Designing a nanobody against a Corynebacterium ImmA/IrrE family metallo-endopeptidase

The chemical problem at this site is that greasy and charged groups sit close together on a mostly helical surface. A binder has to cover methionine, leucine and tyrosine side chains while accommodating a nearby glutamate and arginine. The target is an ImmA/IrrE family metallo-endopeptidase from Corynebacterium, possibly just one domain of it, and the binder is a nanobody.

Target sequence: MLTIDNLEDLAISLGVTLCTHVGGKKGLWNTPRRAISIRRGLHPVAHLCTLAHEVGHAALGHDSAAVGWWRAKQELAANRWAARQLITIEEYAAAERVHPSLSGVAHELGVTVFMVEAWQEMYQSGTYARFLMDA

Starting nanobody: QVQLQESGGGLVQAGGSLRLSCAASGNTSSIDILGWYRQAPGKEREFVAAIFRGGFAFYADSVKGRFTISRDNAKNTVYLQMNSLKPEDTAVYYCASNKLRYWGQGTQVTVSS

Predicted structure:
């Protein structure tokens, strides 16, 4: 499982500047400045998942000026990127085996419920389903 | 060591239904995912459906809405309910475990028009 420190190291290796802000959205990616900003005061789990999502924008070369369908496509890709970084198939299987609810699975994995849902959706999309069996 | 044994294949007319079973035996505690692949003559083996021990299931696009996978952990058995069968569903169906480590011998499903 990746930590906040590991994700920050990755962001720095991609040439990204890390900062924080007050209020508004949990996380921001600014393409011209190559900067990620995380809202101060987030619970550690929300911070981890938000950072992973924003690093996903940087890693995938996303354009922060994107709107409409293009922005939606970028958000989906960043969510899937984050889910792949934070949740291994082995970790998911172990948690899902003992927890009957998504909230229990998310708690065991140390991620948000939204992140577990993004992970499941990625594999249920059909495009990625066979890779679960390969793991 | 794990053995996987498929059953329930056969001949059915288009629009019909079949239910496949896969019984797992041996040291099954290491198996988190069981699923189905199929291989038609002259084609590569393709993913059909799989299910985690806790019940999370996923499907290939070509079978969504028509096939349902389920499992009975007490019996170490996984089922594939196949409805609205089409001639293109004709194949040998194989049960497989995660990492594709264990495979059954296959069961033939033939869908006639």
């Amino acid at each position: 499982m990746l930590t906040i420190d590991n994700l920050e190291d990755l962001a720095i290796s991609l040439g990204v500047t890390l900062c924080t802000h007050v209020g508004g959205k949990k996380g921001l990616w600014n393409t011209p400045r190559r900067a990620i900003s995380i809202r101060r005061g987030l619970h550690p789990v929300a911070h981890l998942c938000t950072l992973a999502h924003e690093v996903g924008h940087a890693a995938l070369g996303h354009d922060s000026a994107a709107v409409g369908w293009w922005r939606a496509k970028q958000e989906l890709a960043a969510n899937r990127w984050a889910a792949r970084q934070l949740i291994t198939i082995e970790e998911y299987a172990a948690a899902e085996r003992v927890h009957p609810s998504l909230s229990g699975v998310a708690h065991e994995l140390g991620v948000t419920v939204f992140m577990v849902e993004a992970w499941q959706e990625m594999y249920q999309s059909g495009t990625y389903a066979r890779f679960l069996m390969d793991a | 060591q794990v053995q996987l044994q498929e059953s329930g294949g056969g001949l059915v007319q288009a629009g019909g239904s079949l239910r496949l079973s896969c019984a797992a035996s041996g040291n099954t505690s290491s198996i988190d995912i069981l699923g189905w692949y199929r291989q038609a003559p002259g084609k590569e083996r393709e993913f059909v459906a799989a299910i985690f021990r806790g019940g999370f299931a996923f499907y290939a696009d070509s079978v969504k809405g028509r096939f349902t996978i389920s499992r009975d952990n007490a019996k170490n058995t996984v089922y594939l309910q196949m409805n609205s069968l089409k001639p293109e569903d004709t194949a040998v169906y194989y049960c497989a475990s995660n990492k594709l480590r264990y495979w059954g011998q296959g069961t033939q499903v033939t869908v006639s028009s």

All structures and changes in binding here are computed, and none is measured. Numbering runs sequentially along each chain, without an antibody scheme. Replacements are always in the binder, and each trial builds on the current lead, initially the starting nanobody.

Trial 1 makes R53I, G54D and F56W in CDR2. Arg53 lies against the target's Arg97, the backbones of Gly54 and Phe56 hydrogen-bond to its Glu96, and the Phe56 ring rests on its Tyr92, Gln120 and Gln124. Set against the current lead, this variant is a much weaker predicted binder. No reliable pose emerges. An aspartate beside Glu96 could be repelled, but the replacements cannot be judged separately.

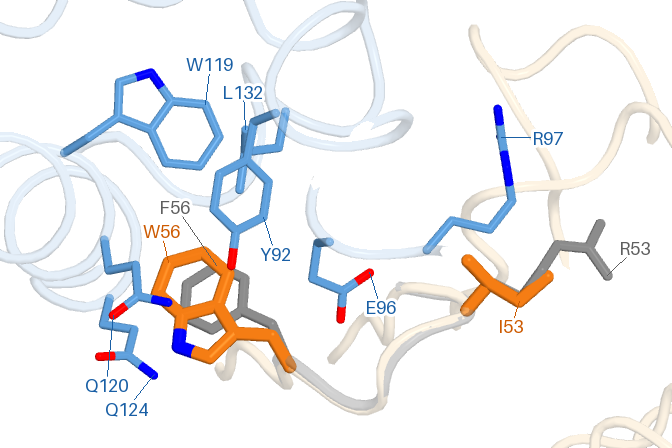
F56W and R53I overlaid on the earlier pose near target Tyr92, Glu96 and Arg97, with old side chains gray, new ones orange and target residues blue. These views use one predicted model apiece and draw its polar contacts as dashes; some don't hold up in repeat predictions, and the text doesn't count them.

Trial 2 combines F52Q, R53K and L100S. Phe52 in CDR2 covers the target's Tyr92, Ala93 and Leu132, and Arg53 meets its Arg97. Leu100 in CDR3 holds the target's Met133 by packing and a backbone hydrogen bond. The modelled binder is far inferior to the current lead. Its placement is uncertain, though trading two hydrophobic side chains for polar ones plausibly costs packing.

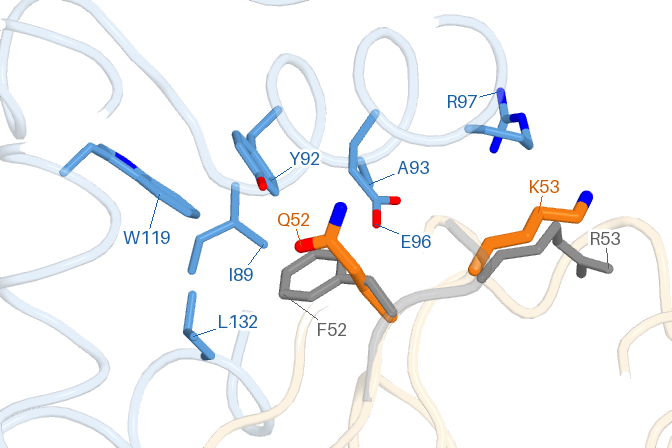
F52Q and R53K overlaid on the earlier pose near target Tyr92, Ala93, Arg97 and Leu132.

Trial 3 tries I33S, G54H and Y59Q. Ile33 in CDR1 sits on the target's Leu132 and Met133, Gly54 bonds to its Glu96, and Tyr59 in CDR2 only grazes its Ala129. With these applied, predicted binding is sharply reduced. The model finds no convincing arrangement. Serine may leave hydrophobic surface uncovered, or histidine may crowd the loop.

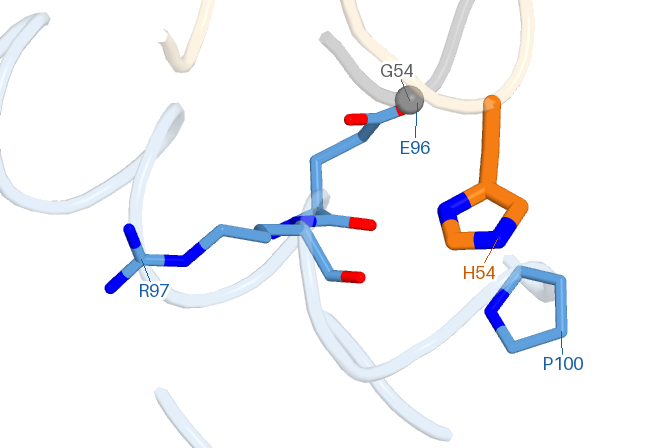
G54H beside target Glu96, Arg97 and Pro100.

Trial 4 is R53Y alone, at the position facing the target's Arg97. What follows is a predicted enhancement, and this becomes the current lead. Tyr53 still lies against Arg97, the binder's Ile31 gains a backbone hydrogen bond to that arginine, and its Phe58 reaches the target's Tyr123. The binder's Ala57 loses its backbone bond to the target's Gln124. The likely benefit is that two neighbouring positive charges give way to an aromatic ring against an arginine, a common favorable pairing.

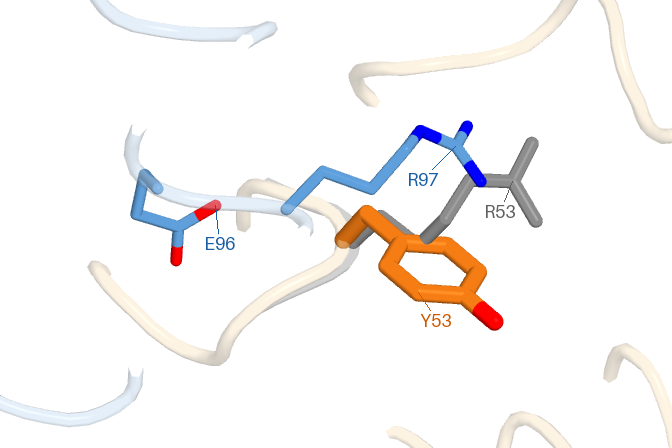
R53Y beside target Glu96 and Arg97.

Trial 5 introduces G35R at the end of CDR1, where the glycine hardly reaches the target's Met133. This is a large setback for computed binding. Arg35 packs against the target's Leu132 and hydrogen-bonds to the backbone there and at Ala135. Other hydrogen bonds appear too, while the binder's Ile33 loses Leu132. Burying a bulky charge in this hydrophobic patch probably costs more than the new bonds repay.

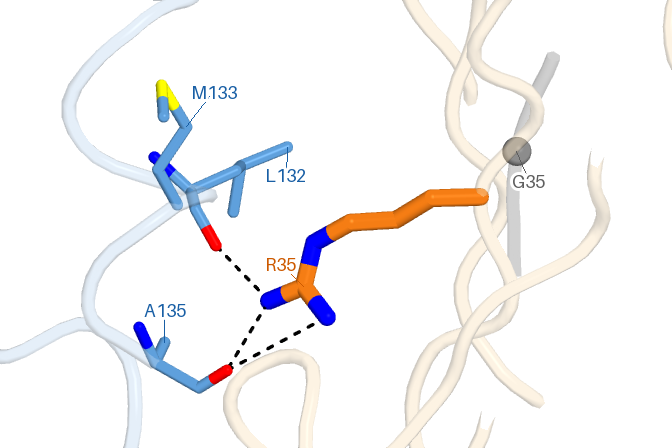
G35R with target Leu132, Met133 and Ala135.

Trial 6 brings I31Y, F52N and G54M. The backbones of Ile31 and Gly54 bond to the target's Arg97 and Glu96 respectively, and Phe52 now touches its Tyr92, Ala93, Trp119 and Leu132. The predicted interaction is greatly weakened. There is no trustworthy pose to inspect, but losing either the ring at 52 or the glycine at 54 is a plausible cause.

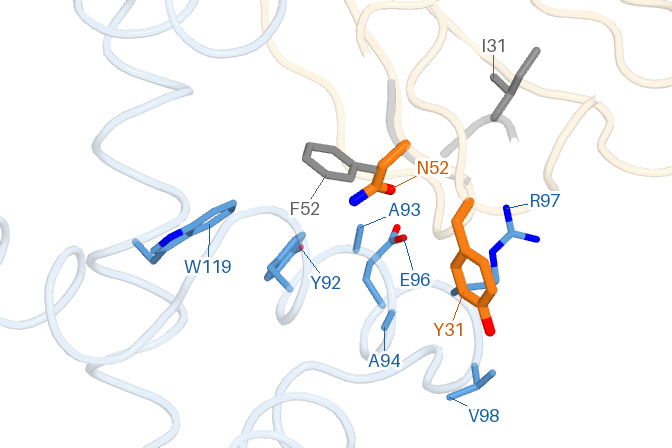
F52N and I31Y overlaid on the earlier pose near target Tyr92, Ala93, Arg97 and Trp119.

Trial 7 makes F52I, K99H and L100R. Phe52 fills the hydrophobic patch just described. In CDR3, Lys99 and Leu100 pair with the backbone of the target's Met133 and pack on its Ala135 and Met133 respectively. The variant is expected to bind far more weakly than the current lead. Ile52 keeps the target's Tyr92 and Ala93 and touches Glu96, but misses Trp119 and Leu132. His99 moves to the target's Glu90 and Arg100 to its Ala135, both losing their backbone bonds. Shorter reach at 52 and a displaced CDR3 could each contribute.

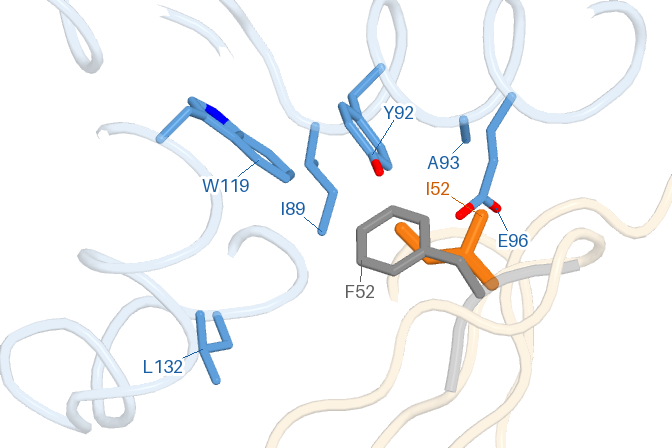
F52I among target Tyr92, Ala93, Trp119 and Leu132.

Trial 8 tests D32E, Y59N and A96F. Asp32 in CDR1 touches the target's Ala93 and forms a salt bridge with its Arg97. The binder's Tyr59 and its CDR3 residue Ala96 just brush the target's Gly126 and Met133 respectively. The modelled binder is on par with the current lead, which stays. Glu32 loses the salt bridge, Asn59 remains peripheral, and Phe96 packs on the target's Leu132 and Met133. The binder's Arg45 gains a salt bridge to the target's Asp134, while Lys99 and Leu100 lose packing. Gains and losses may cancel.

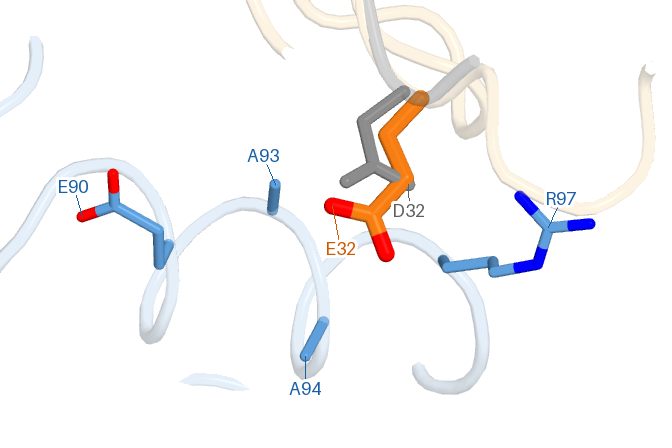
D32E near target Ala93 and Arg97.

Trial 9 is Y53W, replacing the ring that rests on the target's Arg97. Predicted binding is maintained, and the current lead keeps tyrosine. Trp53 also lies on Arg97, while the binder's Lys99 loses the target's Ala135. An aromatic face seems sufficient here, with no evident reward for a larger one.

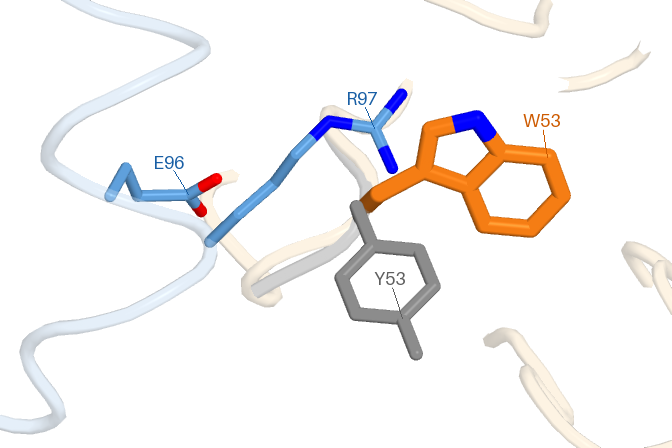
Y53W beside target Glu96 and Arg97.

Trial 10 is F56Y. Phe56 packs against the target's Tyr92, Gln120 and Gln124, with its backbone bonded to Glu96. The computed result is no net effect, so phenylalanine stays. Tyr56 keeps the backbone bond, packs on Glu96 and Gln120, and hydrogen-bonds to Gln124, but leaves Tyr92. The binder's Asn98 also bonds to the backbone of the target's Ala135. The polar gains apparently just offset the lost packing.

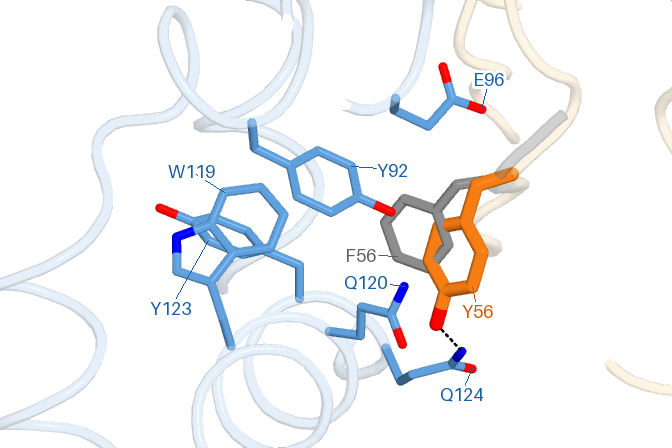
F56Y among target Tyr92, Glu96, Gln120 and Gln124.

Trial 11 combines S29L, F52R and F56Y. Ser29 in CDR1 skims the target's Arg97, while Phe52 and Phe56 both rest on its Tyr92. Together these are a severe setback for predicted binding. No dependable pose is found. Since F56Y is tolerated alone, suspicion falls on the other two, especially the charge put into a hydrophobic patch at 52.

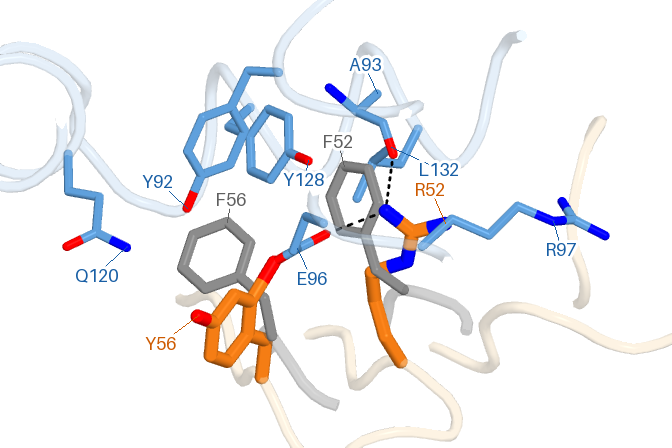
F52R and F56Y overlaid on the earlier pose near target Tyr92, Glu96, Gln120 and Leu132.

Trial 12 makes Y53D, F58L and K99V. Tyr53 lies on the target's Arg97, Phe58 in CDR2 covers its Tyr123, Gln124 and Leu132, and Lys99 holds its Met133 backbone and Ala135. The modelled interaction is greatly weakened. Asp53 does form a salt bridge with Arg97, but Ile31 loses its bond to that residue, Leu58 misses Leu132, and Val99 makes no lasting contact. The charge pair evidently cannot cover these losses, whichever matters most.

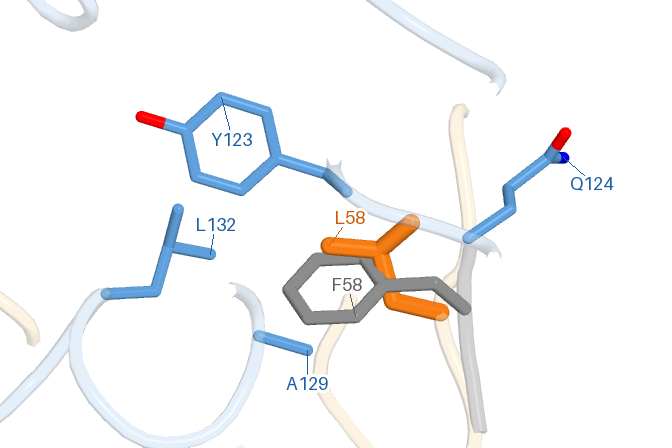
F58L near target Tyr123, Gln124 and Leu132.

Trial 13 tries Y53T, G54S and F56R. Tyr53 faces the target's Arg97, Gly54 and Phe56 bond to its Glu96, and Phe56 also covers its Tyr92, Gln120 and Gln124. This variant is a far weaker predicted binder than the current lead. Its pose is unresolved. Removing two rings and a glycine may undo both the packing and the shape of CDR2.

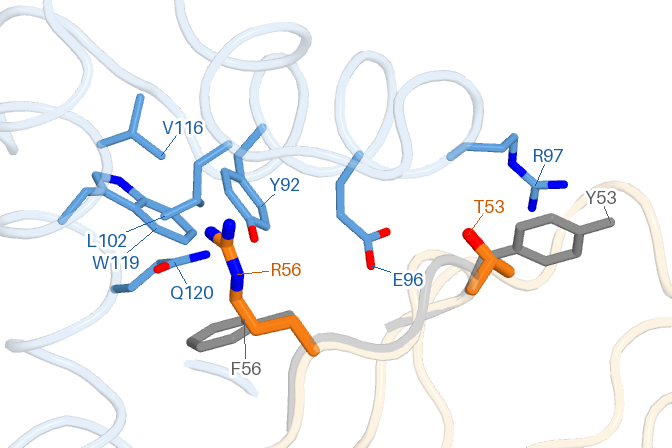
F56R and Y53T overlaid on the earlier pose near target Tyr92, Glu96, Arg97 and Gln120.

Trial 14 brings A57D, S97A and L100G. The binder's Ala57 and its CDR3 residue Ser97 only graze the target's Gln124 and Met133 respectively, while Leu100 packs against and bonds to Met133. The modelled binder is superior to the current lead and takes its place, with all three replacements. Asp57 restores the backbone bond to Gln124, and Lys99 reaches the target's Ile89. Neither Ala97 nor Gly100 keeps a steady contact, and Ile33 loses the target's Leu132. The contacts do not readily explain this gain.

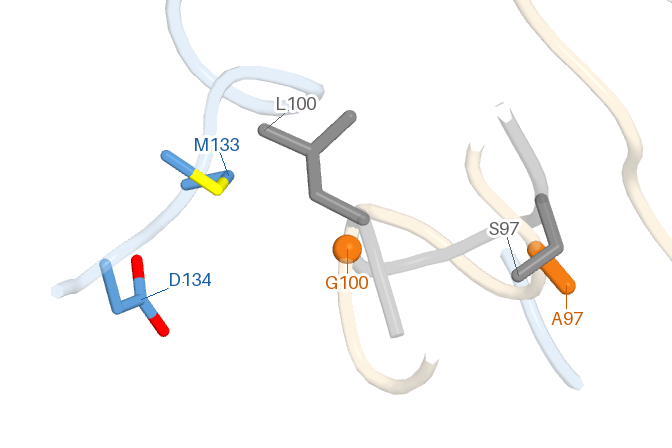
L100G and S97A near target Met133 and Asp134.

Trial 15 makes S29Y, F58V and A97S. Ser29 skims the target's Arg97, Phe58 now rests on its Tyr123 and Gln124, and the binder's Ala97 has no persistent partner. With these applied, predicted binding is enhanced, and all three are kept. Tyr29 makes a backbone hydrogen bond to Arg97, Val58 packs on the target's Gln124, Ala129 and Leu132, and Ser97 brushes its Met133. The binder's Phe47, Ala50 and Phe52 gain the target's Arg130, Met133 and Leu132 respectively, while Lys99 leaves Ile89. The smaller valine may let the surfaces settle closer, though no replacement is isolated.

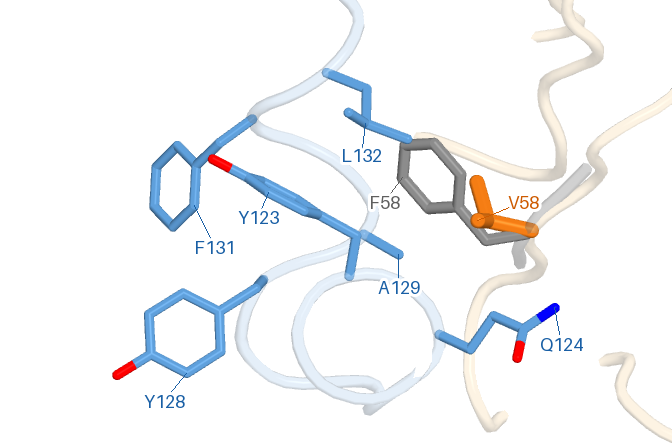
F58V near target Tyr123, Gln124, Ala129 and Leu132.

That variant is the best overall, with a confidently modelled interface and far better predicted binding than the start. It carries S29Y, R53Y, A57D, F58V and L100G, with position 97 back at serine.

Final nanobody: QVQLQESGGGLVQAGGSLRLSCAASGNTYSIDILGWYRQAPGKEREFVAAIFYGGFDVYADSVKGRFTISRDNAKNTVYLQMNSLKPEDTAVYYCASNKGRYWGQGTQVTVSS

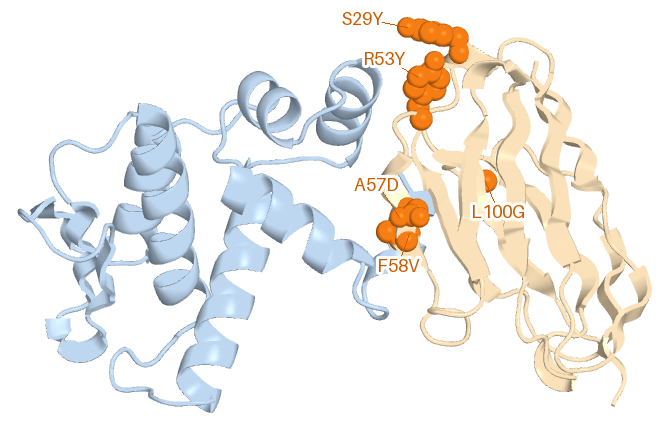
The final complex, with the target pale blue, the binder pale orange and side chains that differ from the start as orange spheres.

The predictions favor hydrophobic cover for the target's Tyr92, Leu132 and Met133. The binder's Phe52 and Val58 meet Leu132, while its Ile33, Tyr37, Phe47 and Ala50 surround Met133. Position 56 suits phenylalanine or tyrosine. Facing the target's Arg97, tyrosine or tryptophan at 53 is favored over arginine, with Asp32 supplying a salt bridge nearby. Much of the polar recognition uses the binder's backbone: 29 and 31 to the target's Arg97, 54 to 56 to its Glu96, 57 to its Gln124, and 99 to its Met133. Leucine at 100 appears dispensable.

The clearest thing to avoid is a bulky charge at binder position 35. The predictions also favor leaving Phe52, Gly54 and Lys99 alone, since every variant that changes them fares much worse, although always alongside other replacements.